User: The target is a bacterial 4-oxalocrotonate tautomerase domain-containing protein: MPILDIEVVTRPGERLADGLAPALADALGEAFGAAPGRLWVRLRELPAERYAENGAGDERFHPVFVTVGEGTPPEGEALASRVARIAECVARITGRPADTVHVVLEPALRGRIAFGGKLST

The starting design is a 92-residue minibinder: QTLDEAYVEVNNKWSELFDEALKKSKKLLEELIDKNYEFSENLESALNEIEKLYEEGKLSEEEFEKLIKEAQKDYLKEARKYLKEFEKKLKQ

Where do they meet?

Reply: Binder helix 1 follows the target loop from Arg11 to Asp18. Binder helix 2 crosses the end of a target helix, around Ala91 to Ile93, and the following loop through Asp99. Every structure and outcome here is computed, and none is confirmed by experiment. Each step edits the current lead, the best design so far, beginning with this one.

User: Is Y37V predicted to improve on the current lead?

Reply: No, it is a large step backward. Binder Tyr37, on helix 2, rests against target Ala91, Arg92 and Gly95. With valine, no reliable binding arrangement emerges, perhaps because a short, branched side chain cannot cover the same surface.

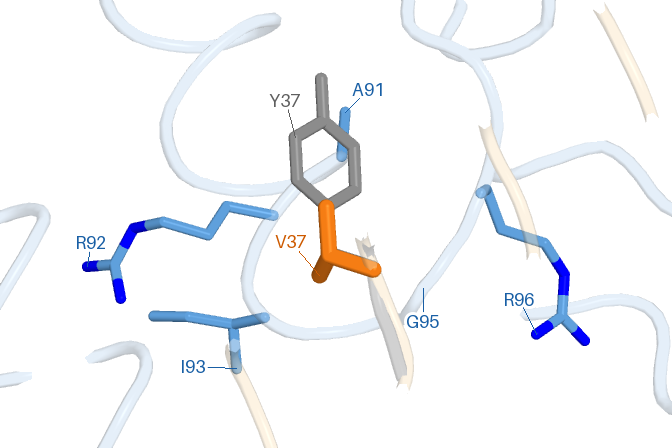
Y37V is overlaid on the earlier pose near target Ala91, Arg92 and Gly95, with the old side chain gray, the new one orange and target residues blue. In every panel, a dashed line is a polar contact in that particular model; the text counts only contacts that most of the models share.

User: Give a verdict on I33Y: tighter, looser or the same predicted binding?

Reply: Much looser. Binder Ile33, on helix 2, makes hydrophobic contact with target Leu20 and Ile93. The tyrosine variant cannot be placed with confidence, and its larger, polar-tipped ring may fit that patch poorly.

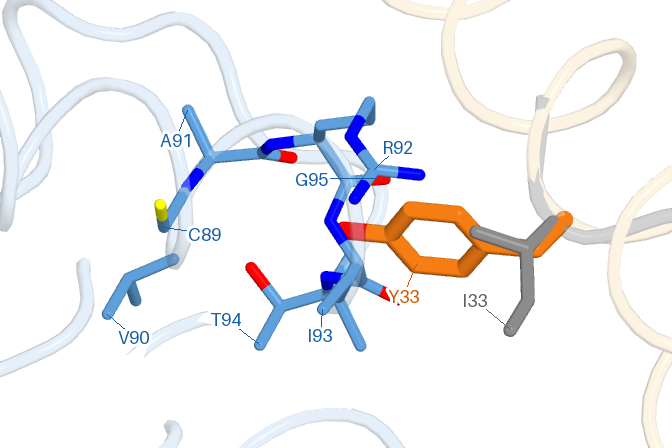
I33Y is overlaid on the earlier pose near target Arg92, Ile93 and Thr94.

User: Is S15R worth pursuing for binding?

Reply: No, it is predicted to bind far worse. Binder Ser15, on helix 1, touches target Arg15 and hydrogen-bonds to its backbone. Arginine leaves the complex uncertain, possibly because it brings a long, positive side chain beside a target arginine.

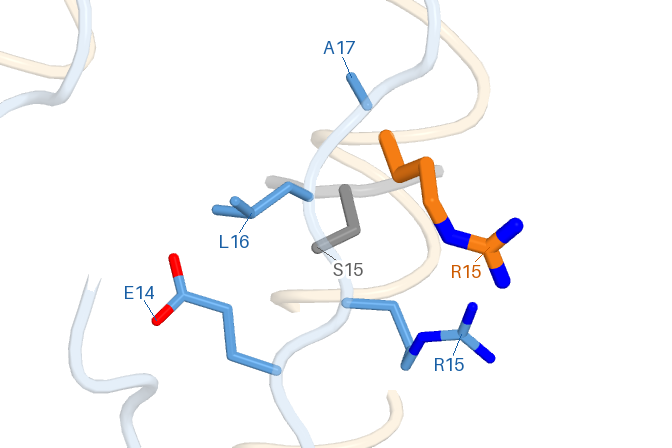
S15R is shown with target Glu14, Arg15, Leu16 and Ala17.

User: Judge S15W: does predicted binding drop?

Reply: Yes, sharply. The binder gives up the serine that bonds to the backbone of target Arg15, and no dependable interface forms. A bulky, rigid indole may be hard to accommodate so near the loop.

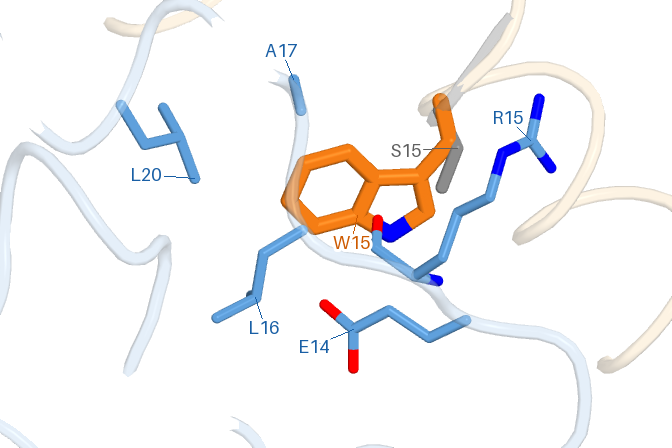
S15W is overlaid on the earlier pose near target Arg15, Ala17 and Leu20.

User: How does binding shift, if at all, with Y37E?

Reply: It shifts far downward in the prediction. Glutamate might seem a partner for target Arg92, but the variant has no convincing placement. Charge apparently cannot replace the ring's contact with target Ala91, Arg92 and Gly95.

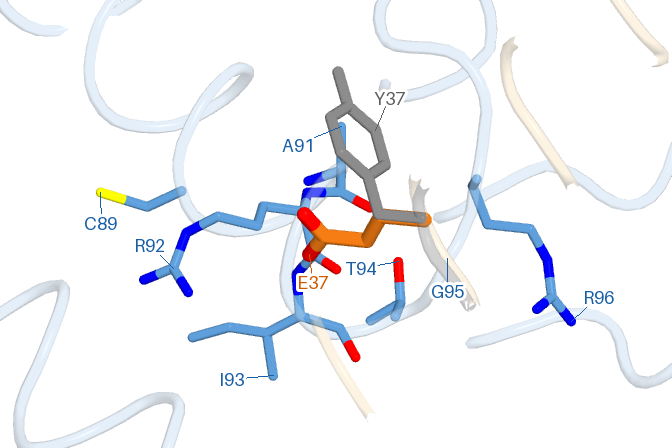
Y37E is overlaid on the earlier pose near target Ala91, Arg92 and Gly95.

User: Does V8L retain less affinity than the current lead?

Reply: Yes, it is expected to retain less. Binder Val8, on helix 1, sits against target Pro12, whereas the leucine variant's position is uncertain. Both residues are hydrophobic, so length or branching may be the difficulty.

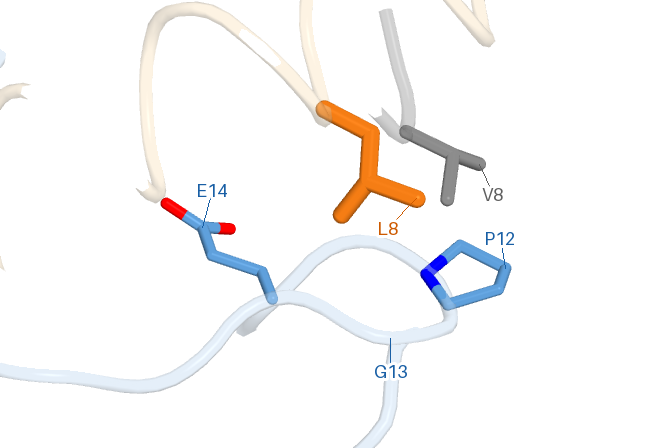
V8L is shown with target Pro12, Gly13 and Glu14.

User: Is Y37M a predicted improvement?

Reply: No, it is a major setback, with no trustworthy bound arrangement. Methionine is long and nonpolar, yet fails to replace tyrosine against target Ala91, Arg92 and Gly95. Taken with valine and glutamate, this suggests that the surface prefers a broad, flat ring.

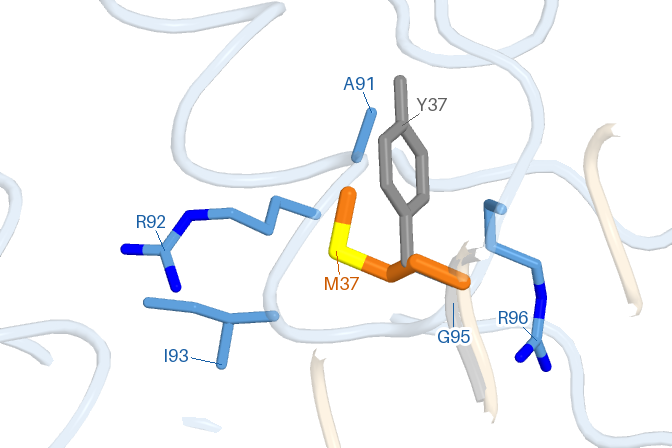
Y37M is overlaid on the earlier pose near target Ala91, Arg92 and Gly95.

User: What is the verdict on E44N: tighter, looser or the same?

Reply: Much tighter, as modelled, and it becomes the current lead. Binder Glu44, on helix 2, touches target Pro97 but sits near the like charge of target Asp99. Asparagine keeps the proline contact and hydrogen-bonds to Asp99, probably turning repulsion into attraction.

Elsewhere, binder Glu30 gains a salt bridge to target Arg92, binder Tyr37 reaches target Arg96, and binder Glu41 meets target Pro97. A close approach between binder Asp19 and target Asp18 also disappears.

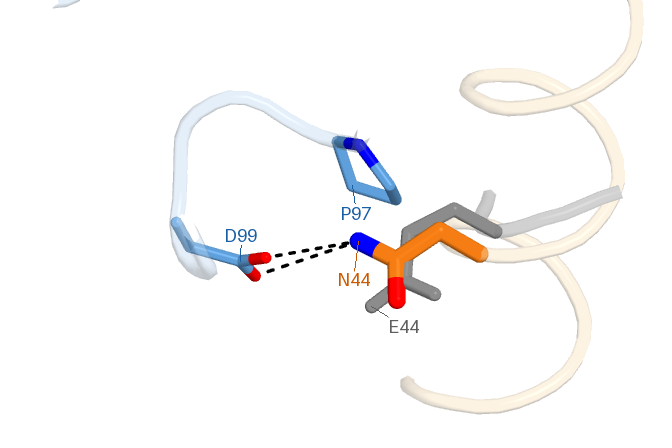
E44N is shown with target Pro97 and Asp99.

User: Is N36T worth pursuing?

Reply: No, computed binding is far worse. Binder Asn36, on helix 2, only grazes target Thr94 and Gly95, yet threonine leaves the complex unresolved. Such light contacts do not explain so large a loss.

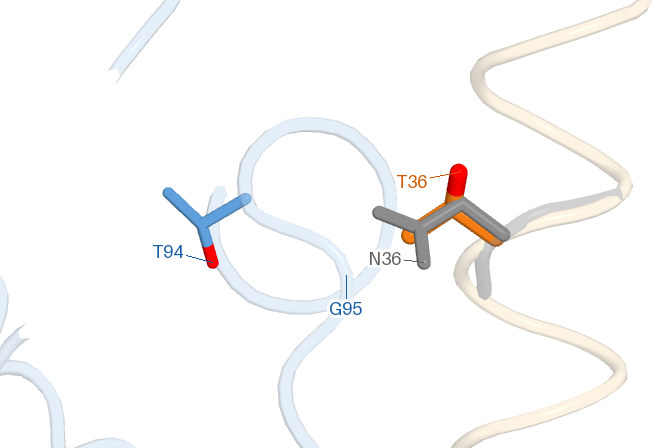
N36T is overlaid on the earlier pose near target Thr94 and Gly95.

User: Judge E51D: does binding drop?

Reply: No, predicted binding climbs, and the edit joins E44N in the current lead. Binder Glu51, on helix 2, forms a salt bridge with target Arg60 but lies near target Asp58. The shorter aspartate keeps the bridge without that close approach, which likely eases repulsion.

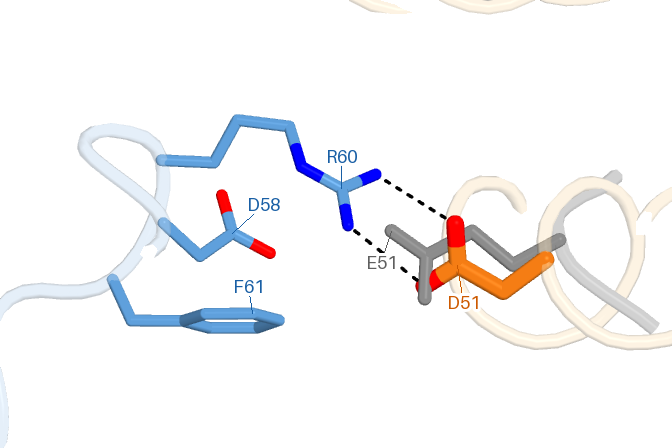
E51D is shown with target Asp58, Arg60 and Phe61.

User: Which way, if any, does L47F shift binding?

Reply: Upward in the prediction, so the edit is carried forward. Binder Leu47, on helix 2, hardly reaches target Arg60, while phenylalanine lies against both Arg60 and Phe61. The added packing seems to outweigh a lost hydrogen bond between binder Asn48 and target Asp99.

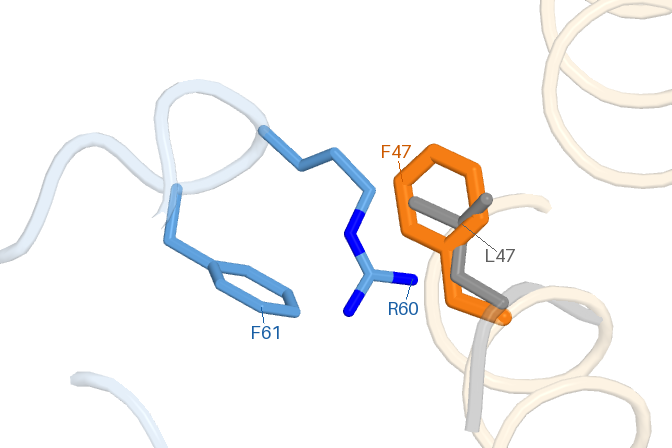
L47F is shown with target Arg60 and Phe61.

User: Does K84A retain less affinity than the current lead?

Reply: No, predicted affinity is about the same, and the edit is not kept. Neither lysine nor alanine at this position on binder helix 3 makes lasting contact with the target, which fits the result.

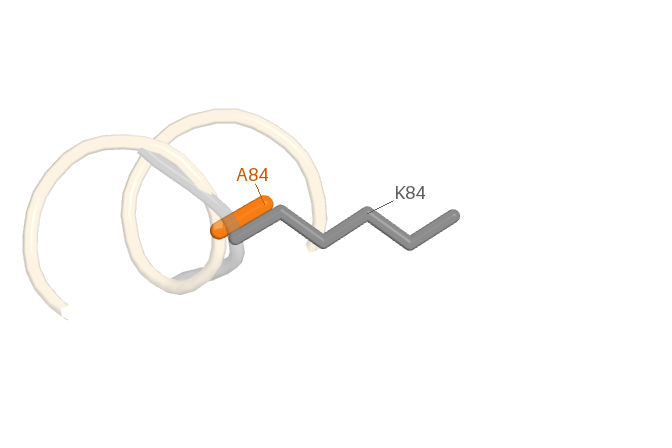
K84A is shown with no target residue close enough to draw.

User: Is F18I predicted to improve on the current lead?

Reply: Yes, it is an improvement, and it is kept. Both side chains touch target Ala17 from binder helix 1, but contacts change farther along. Binder Asp4 gains a salt bridge to target Arg11, and binder Tyr7 and Val8 settle against that arginine. Meanwhile, binder Val8 leaves target Pro12, and binder Asn11 loses its contact with target Arg11 and its hydrogen bond to the Pro12 backbone. The smaller isoleucine may let the helix sit differently along the loop.

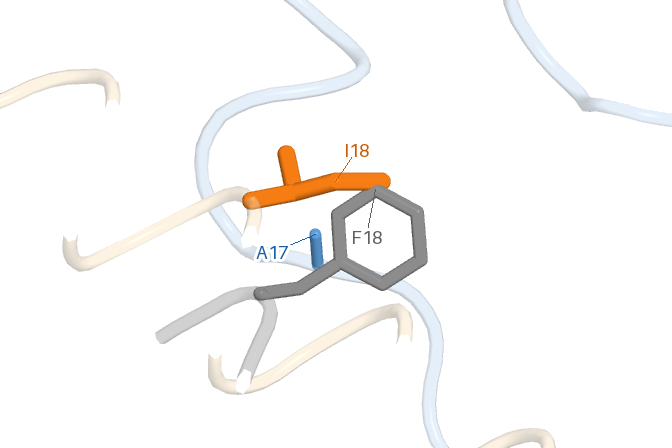
F18I is shown with target Ala17.

User: Give a verdict on Y37E in this newer lead: tighter, looser or the same?

Reply: Far looser again, by prediction. Binder Tyr37 now lies against target Ala91, Arg92, Gly95 and Arg96, and glutamate leaves no credible complex. The gains elsewhere apparently do not make the ring dispensable.

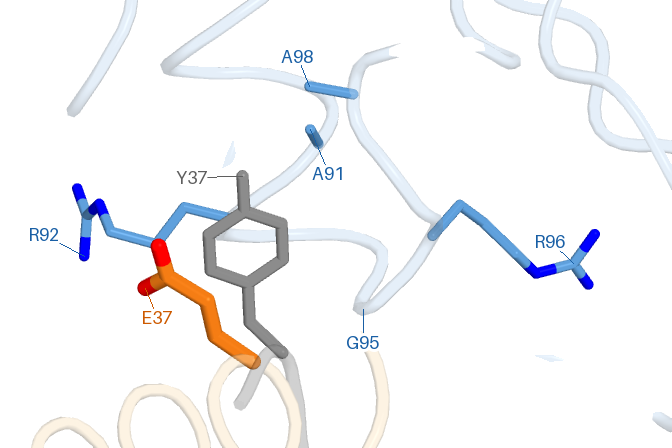
Y37E is overlaid on the earlier pose near target Ala91, Arg92, Gly95 and Arg96.

User: Is Y7F worth pursuing?

Reply: Not for binding, which is predicted to be about unchanged, so binder Tyr7 stays. Either ring on helix 1 leans on target Arg11, suggesting that the hydroxyl adds little.

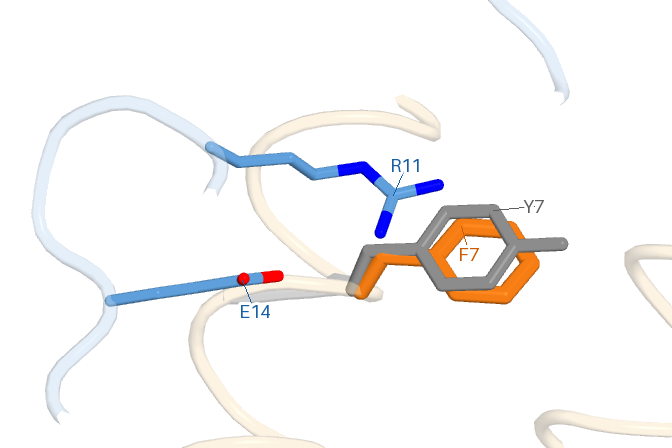
Y7F is shown with target Arg11 and Glu14.

User: Judge S15M: does binding drop?

Reply: No, modelled binding holds roughly steady, and the current lead keeps serine. Binder Ser15 now touches target Ala17 and hydrogen-bonds to the backbone of target Arg15 and Ala17. Methionine trades those bonds for packing against target Arg15, Leu16, Ala17 and Leu20. Binder Asn11 also switches its hydrogen bond from target Glu14 to the Arg15 backbone, and binder Asp19 gains a salt bridge to that arginine.

These changes seem to balance. Size alone therefore cannot explain the arginine and tryptophan results, and methionine may fit because it is both flexible and uncharged.

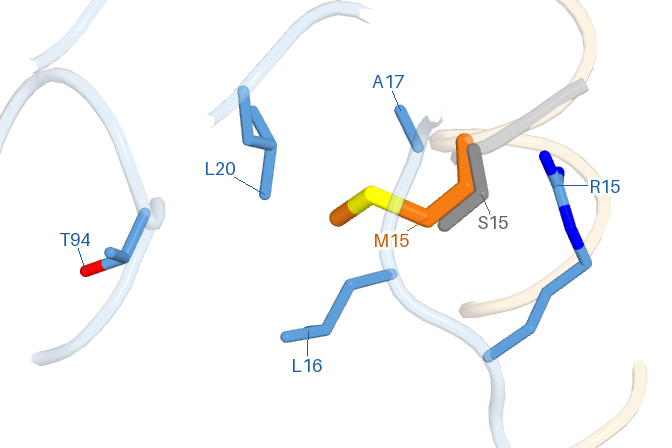
S15M is shown with target Arg15, Leu16, Ala17 and Leu20.

User: Which design comes out best overall?

Reply: The one carrying E44N, E51D, L47F and F18I. It is predicted to bind far better than the start, with a confidently modelled interface.

Its sequence is: QTLDEAYVEVNNKWSELIDEALKKSKKLLEELIDKNYEFSENLNSAFNEIDKLYEEGKLSEEEFEKLIKEAQKDYLKEARKYLKEFEKKLKQ

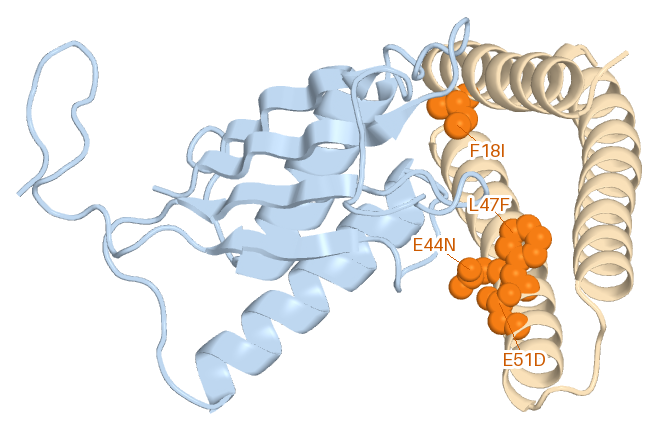
The whole final complex shows the target in pale blue and the binder in pale orange, with side chains that differ from the start as orange spheres.

User: What does this target want from a binder?

Reply: On binder helix 2, the predictions favor the Tyr37 ring across target Ala91, Arg92, Gly95 and Arg96, with aliphatic Ile33 beside target Ile93. Farther along, they favor a neutral hydrogen-bonding residue, Asn44, facing target Asp99, an aromatic Phe47 against target Arg60 and Phe61, and a short acid, Asp51, paired with target Arg60.

On binder helix 1, they favor isoleucine over phenylalanine at position 18 and, in the starting design, valine over leucine at position 8. Position 15 accepts serine for backbone hydrogen bonds or methionine for packing, and position 7 accepts tyrosine or phenylalanine.

They disfavor replacing binder Tyr37 with valine, glutamate or methionine, as well as tyrosine at 33, threonine at 36, and arginine or tryptophan at 15. They also argue against placing acidic side chains close to target Asp99 or Asp58.